# Designing a nanobody against RimI

An arginine on a helix of the target, the ribosomal protein S18 acetylase RimI from Desulfoluna, meets the CDR3 loop of a nanobody. Every structure and outcome here is a computational prediction, untested by experiment.

Target sequence: MTTHRPIAETDWPRILDIQRECYAQHFRESLEALKSRWAFSPDTCLVAEGPSGIIGYALSHPWRQGHAPALGIPLDEGISPDLLYIHDVAVSKGARGSGAASLLVRALTACAVANGLNRMALTSVQKSAPFWTRHGFTPAAVDDALESYGDDAVYMVSPLPV

Starting nanobody: QVQLVESGGGLVQPGGSLRLSCAASGFTSDVYYAGWYRQAPGKQRELVARFSRYGFTRYADSVKGRFTISGDNAKNTVYLQMNSLKPEDTAVYYCNAIELPEGDPLTVYQYWGQGTQVTVSS

A model of the two together, with the target as the first chain:
């Protein structure tokens, strides 16, 4: 049975292992950069747990529409948020097909609603856009340059049910 | 049909205490978040306290150390114990619940009670 909970400090070694499994080298971020998302918004950063331990994680934070934070750079405060920005959803290769990614996205949807946000946004990479389309995301305009995300990056937005 | 019914509001002097209750019924799946929000005249609704089905809690900074959220799963009831009340706590307090129905990856239901008035005044 797969469940989820907020990230705890002791989870980070396993989270880094999962990042390594899921992302090509140039998308991998330092522990410091990833933890800055968690420190910024701890109640919107989650792990998925299976019978053998942590099998996935999600990092997200409040942000504003049309802006994608640069990869690898710690977050800065001062944003007046109107959406939940999903920085990362990753599931260990051994747990693919378990439903853990969808569970995490559903949990982030609940977090966004609970925080009074009416949209979610992300930047899809590594040809992940079809997965996000199945979860209600569609391409949208972005003000920031996406060069840190690579050539096939797509900024995507999903409205939340009211 | 889902219902959230608040009780326990009233008039209290500064430094006093109140305990709010929210009786919940009609959910068909597990409630993911339950909590309390408040709205003072001319202000936006703000979170007061919230807990998840996994027992993780969040409090507004302005109420930490003074308010305690708790729940009784057997009675489907959420409580807010409010101690050391201040005039700035004067607001309508709303019970809130978020339900994640099984089998639907995009659906989140949010429910609100009708609210209960808390007035802190000399």

Numbering runs sequentially along each chain, without an antibody scheme. Every swap is in the binder, and each design is built from and compared with the best design so far.

## Y54S/L100F

Q: Tyr54 in CDR2 rests against target His4, and Leu100 in CDR3 against target Arg106. What does Y54S/L100F do to binding?

A: It weakens predicted binding. No reliable pose emerges, and either swap could be responsible.

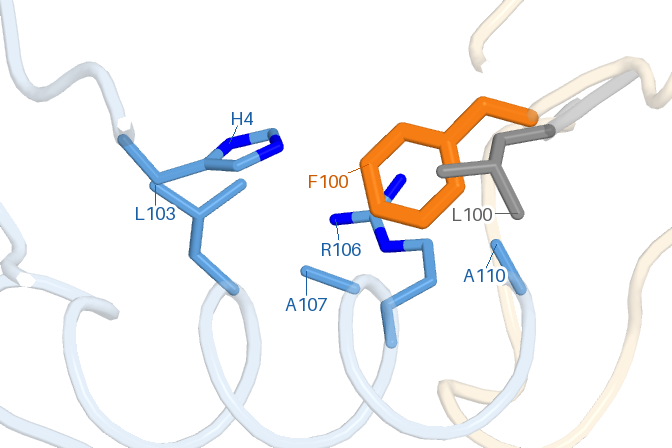
L100F near target His4, Arg106 and Ala110, with the old side chain gray, the new one orange and target residues blue. These views use one predicted model apiece and draw its polar contacts as dashes; a bond that most other predictions lack is treated as absent in the text.

## Y33K

Q: Tyr33 in CDR1 covers target Ala110, Cys111 and Ala114. Does the Y33K variant hold on more tightly?

A: Seemingly not; its predicted grip loosens and its placement is uncertain. This largely nonpolar patch probably suits a ring better than a charge.

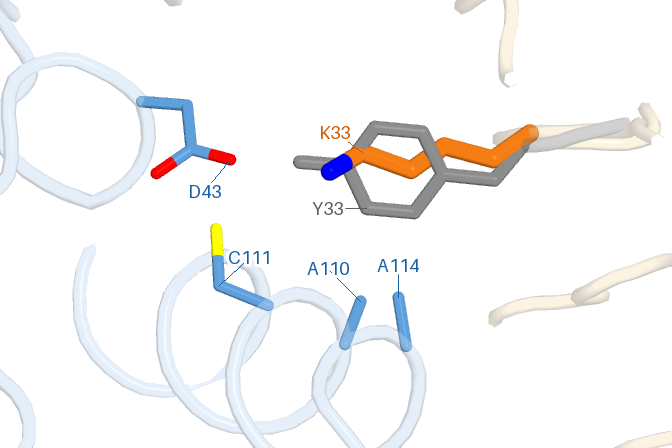
Y33K overlaid on the earlier pose, near target Ala110, Cys111 and Ala114.

## R50H

Q: Arg50 in CDR2 forms a salt bridge with target Asp43, touches Ala114 and hydrogen-bonds to its backbone. Does R50H make the nanobody a weaker binder?

A: No, a stronger one is predicted, so His50 carries forward. It loses the salt bridge but keeps both Ala114 contacts. Binder Tyr54 trades packing against target His4 for a bond to its backbone and contact with Pro6, while binder Phe56 reaches target Pro42. This resettling may explain the gain.

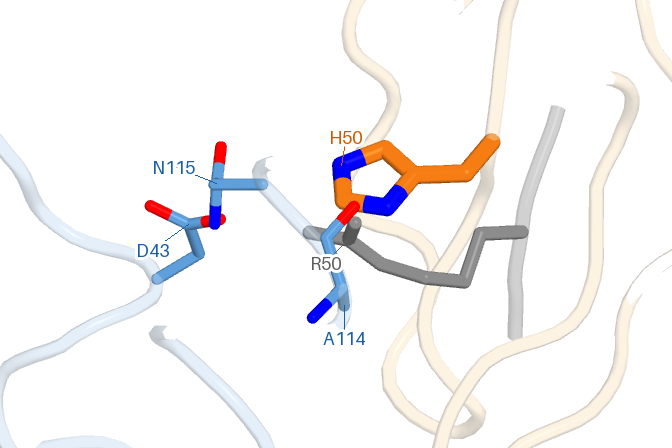
R50H near target Asp43, Ala114 and Asn115.

## T107I

Q: Thr107 in CDR3 only grazes target Arg106. Would the T107I variant be expected to bind less well?

A: Yes, much weaker binding is predicted, with no dependable pose. So faint a contact does not explain the loss; perhaps threonine helps shape the loop.

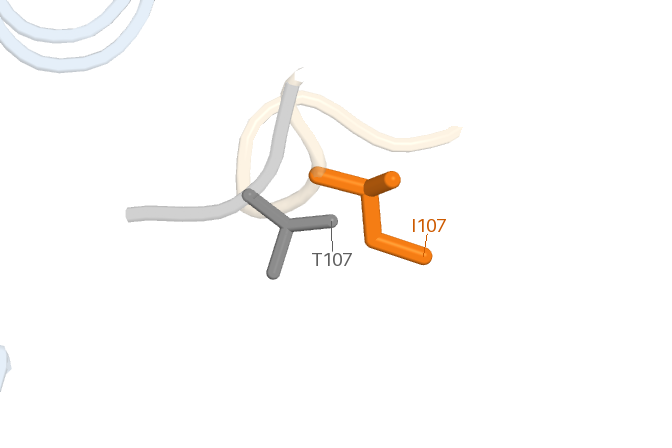
T107I overlaid on the earlier pose, with no target residue close enough to draw.

## Y54G/P101R

Q: Tyr54 bonds to the backbone of target His4 and lies along Arg5 and Pro6. The backbone of binder Pro101 bonds to target Arg106. Is Y54G/P101R a stronger binder?

A: No, it is predicted to be far weaker, and its docking is unresolved. Losing the aromatic ring or putting a positive charge near target Arg106 could each hurt.

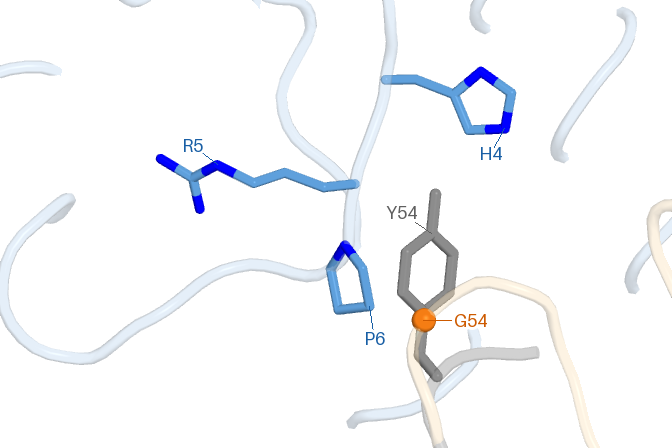
Y54G near target His4, Arg5 and Pro6.

## G103S/L106V

Q: In CDR3, the Gly103 backbone bonds to target Arg106, and binder Leu106 touches target His135 and Gly136. What does G103S/L106V do to binding?

A: It strengthens predicted binding, and both swaps are kept. Ser103 makes no lasting contact, and Val106 just brushes target Arg106. Elsewhere, binder Tyr33 gains a hydrogen bond to target Asp43, binder Leu100 reaches target Ala110, and the binder's Asp104 backbone bonds to target Arg106. The loop may sit better, though neither swap can be credited alone.

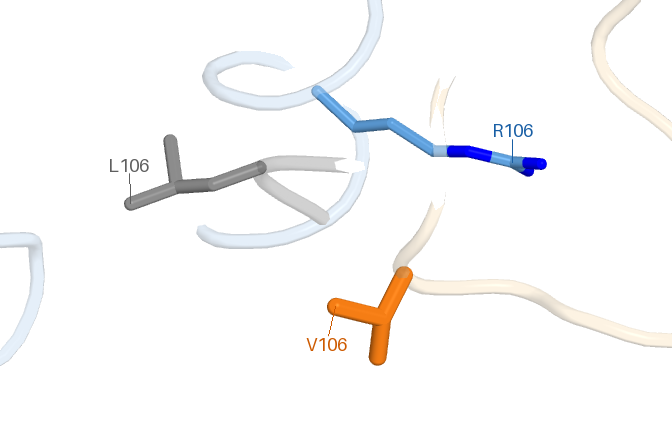
L106V near target Arg106, with the old binder overlaid on the new pose.

## F56Y

Q: Phe56 in CDR2 nestles against target Pro6, Pro42 and Asp43. Does the F56Y variant hold on more tightly?

A: Seemingly not; its predicted grip loosens sharply, leaving no trustworthy pose. The ring's tip may lack room for a hydroxyl.

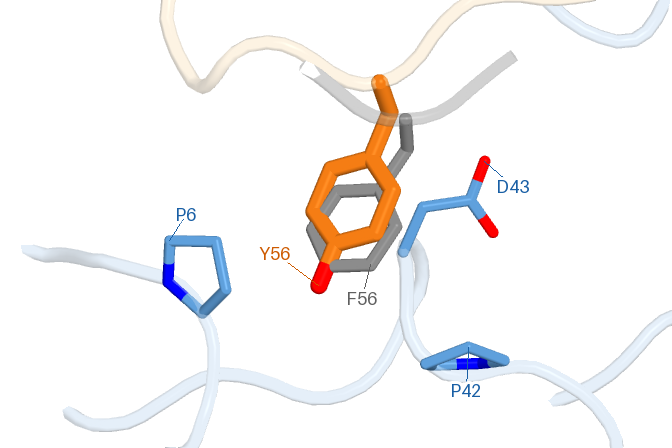
F56Y near target Pro6, Pro42 and Asp43.

## L100T

Q: Leu100 lies against target Arg106 and Ala110. Does L100T make the nanobody a weaker binder?

A: Yes, far weaker in the prediction, with no settled placement. Shorter, more polar threonine probably cannot cover the alanine and the arginine's hydrocarbon stem as leucine does.

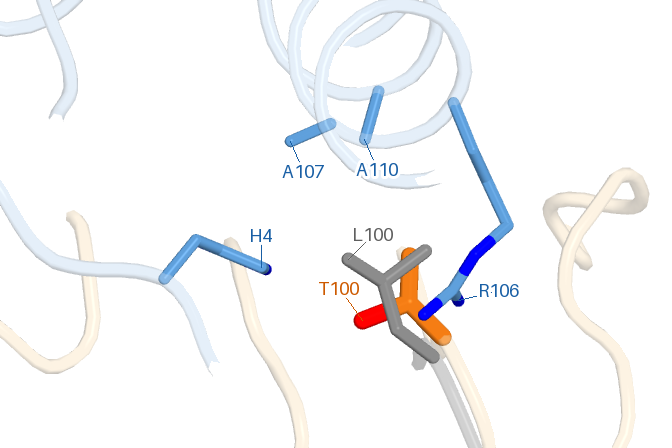
L100T near target Arg106, Ala107 and Ala110.

## Y54M/T107S

Q: Tyr54 still meets target His4, Arg5 and Pro6, and the binder's Thr107 backbone now bonds to target Arg106. Would Y54M/T107S be expected to bind less well?

A: Yes, much weaker binding is predicted, and the pose is uncertain. Methionine lacks a flat ring and serine lacks threonine's branch; either absence might matter.

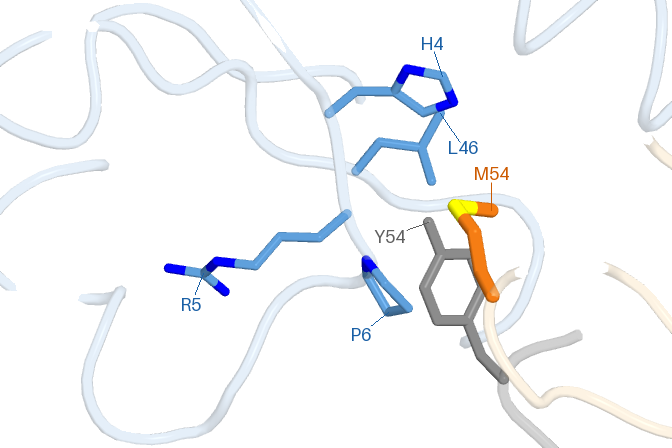
Y54M near target His4, Arg5 and Pro6.

## Y54W

Q: Tyr54 bonds to the target's His4 backbone and leans on Arg5 and Pro6. Is the Y54W variant a stronger binder?

A: Yes, it is predicted to be stronger and becomes the best design so far. Trp54 gives up the hydrogen bond but lies across all three residues. Its broader ring likely covers this strand more fully.

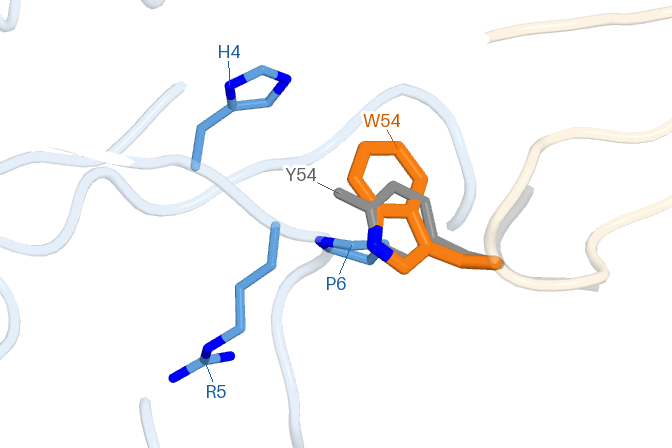
Y54W near target His4, Arg5 and Pro6.

## Y32S/H50R

Q: Tyr32 in CDR1 bonds to target His4 and touches both it and Ala110. Binder His50 touches and bonds to target Ala114 and Asn115. What does Y32S/H50R do to binding?

A: It strengthens predicted binding, and both swaps carry forward. Ser32 has no persistent contact. Arg50 drops target Asn115, keeps Ala114 and restores the Asp43 salt bridge. Binder Val108 gains contact with target Arg106, while binder Tyr37 loses a bond to the target's Gly116 backbone. Since histidine was favored earlier, the better residue at 50 may depend on its surroundings, or Y32S may supply the gain.

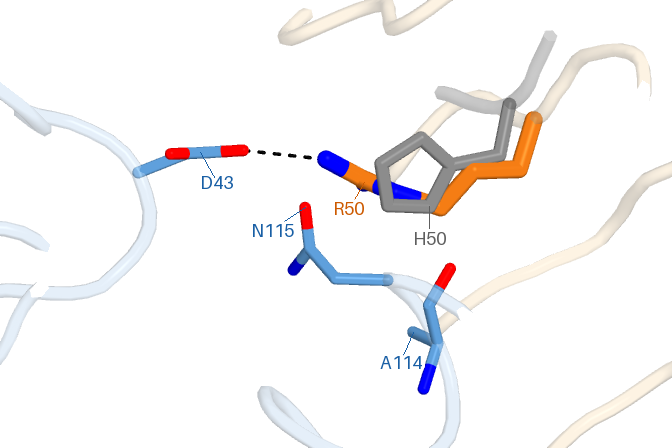
H50R near target Asp43, Ala114 and Asn115.

## W54L

Q: Trp54 spans target His4, Arg5 and Pro6. Does the W54L variant hold on more tightly?

A: Seemingly not; its predicted grip is far looser, with no clear pose. Hydrophobicity alone appears insufficient without a broad, flat face.

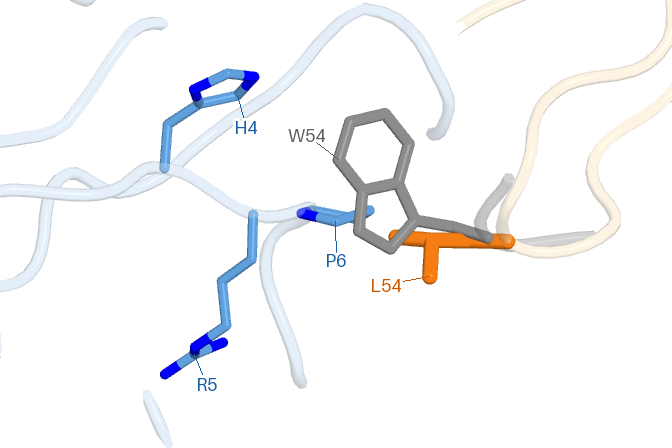
W54L near target His4, Arg5 and Pro6.

## R58Y

Q: Arg58 in CDR2 forms a salt bridge with target Asp43, bonds to Ser41 and Asn115, and rests against the latter. Does R58Y make the nanobody a weaker binder?

A: Yes, a far weaker one is predicted, and it cannot be placed reliably. Uncharged tyrosine presumably cannot sustain this polar network.

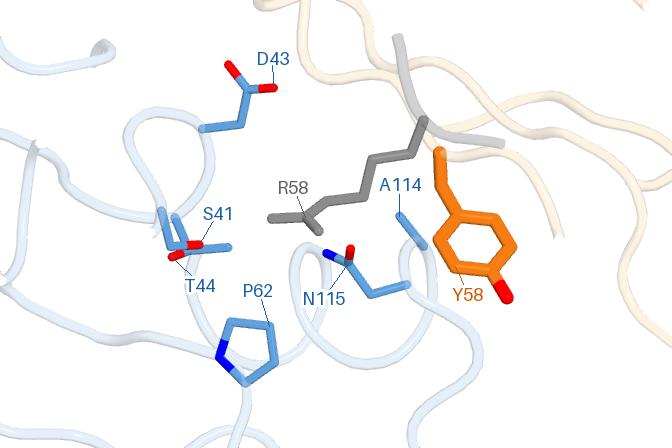
R58Y near target Ser41, Asp43 and Asn115.

## R58F/P101S

Q: Arg58 holds that same network, and the binder's Pro101 backbone bonds to target Arg106. Would R58F/P101S be expected to bind less well?

A: Yes, much weaker binding is predicted. Phe58 makes no stable contact. Ser101 keeps its backbone bond, but binder Asp104 and Thr107 lose theirs to target Arg106, and binder Glu102 leaves target Met1. Losing Arg58 could suffice, given R58Y, though the loop may also miss proline's rigidity.

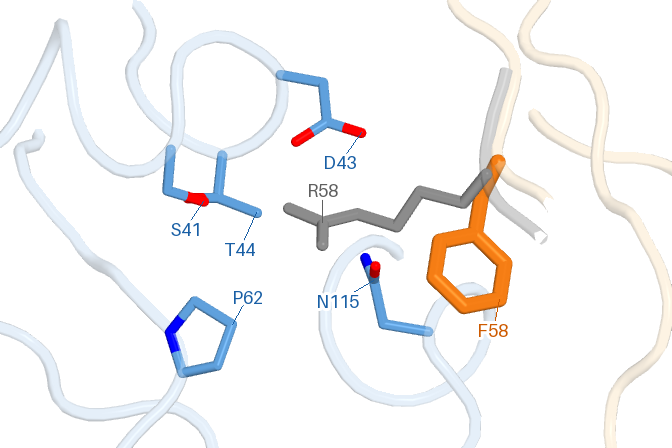
R58F near target Ser41, Asp43 and Asn115.

## W54F

Q: Trp54 covers the target strand from His4 to Pro6. Is the W54F variant a stronger binder?

A: No, it is predicted to be weaker. Phe54 keeps target Arg5 and Pro6 but misses His4, and binder Arg50 loses its bond to the target's Ala114 backbone. The smaller ring seems to cover too little.

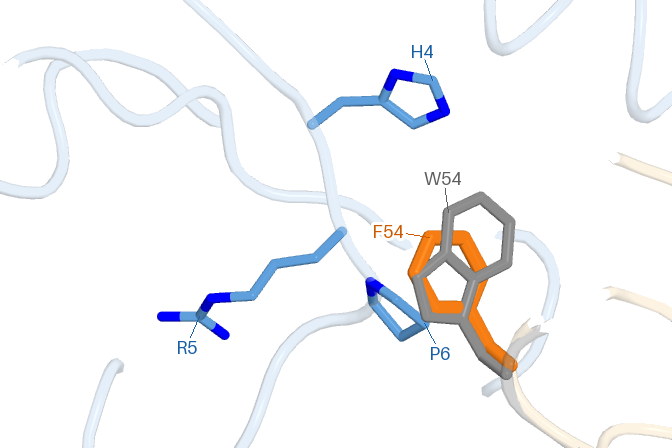
W54F near target His4, Arg5 and Pro6.

## F56Q

Q: Phe56 sits against target Pro6, Pro42 and Asp43. What does F56Q do to binding?

A: Nothing notable; predicted binding holds steady, and Phe56 stays. Gln56 retains target Pro6 and Asp43 but not Pro42. A ring appears optional, and flexible glutamine may fit where rigid, longer tyrosine does not.

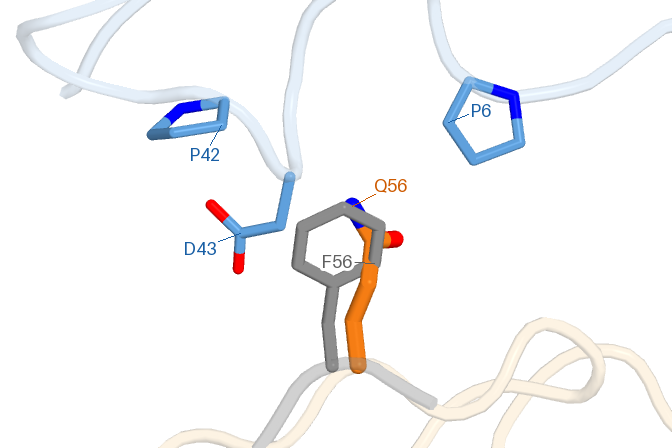
F56Q near target Pro6, Pro42 and Asp43.

## What this target wants

The best design overall carries Y32S/Y54W/G103S/L106V, with position 50 back to arginine. It is predicted to bind far better than the start, through a confidently modelled interface.

Final nanobody: QVQLVESGGGLVQPGGSLRLSCAASGFTSDVSYAGWYRQAPGKQRELVARFSRWGFTRYADSVKGRFTISGDNAKNTVYLQMNSLKPEDTAVYYCNAIELPESDPVTVYQYWGQGTQVTVSS

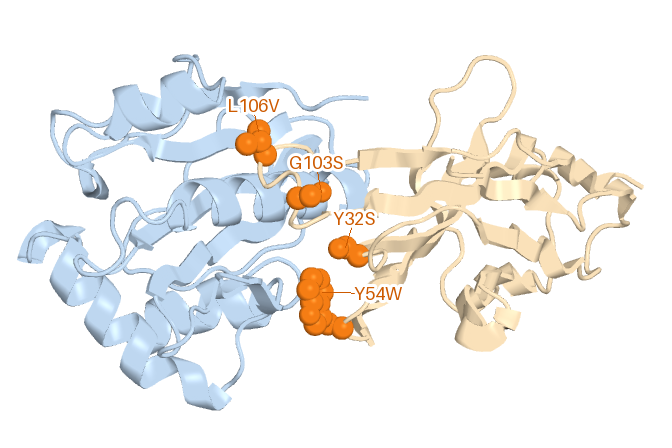
The whole final complex, with the target pale blue, the binder pale orange and side chains that differ from the start as orange spheres.

The predictions favor a broad aromatic at binder position 54, best of all tryptophan, over the target's His4 to Pro6 strand. They favor binder Arg58 beside target Ser41, Asp43 and Asn115, and nonpolar cover for the target's helical alanines from binder Tyr33 and Leu100. Position 50 takes arginine or histidine, both bonding to the target's Ala114 backbone, and position 56 takes phenylalanine or glutamine. CDR3 holds target Arg106 through the backbones of Pro101, Asp104, Pro105 and Thr107, so its shape probably matters.

They disfavor lysine at binder position 33, smaller or nonaromatic side chains at 54, tyrosine at 56, aromatics at 58, threonine at 100 and isoleucine at 107.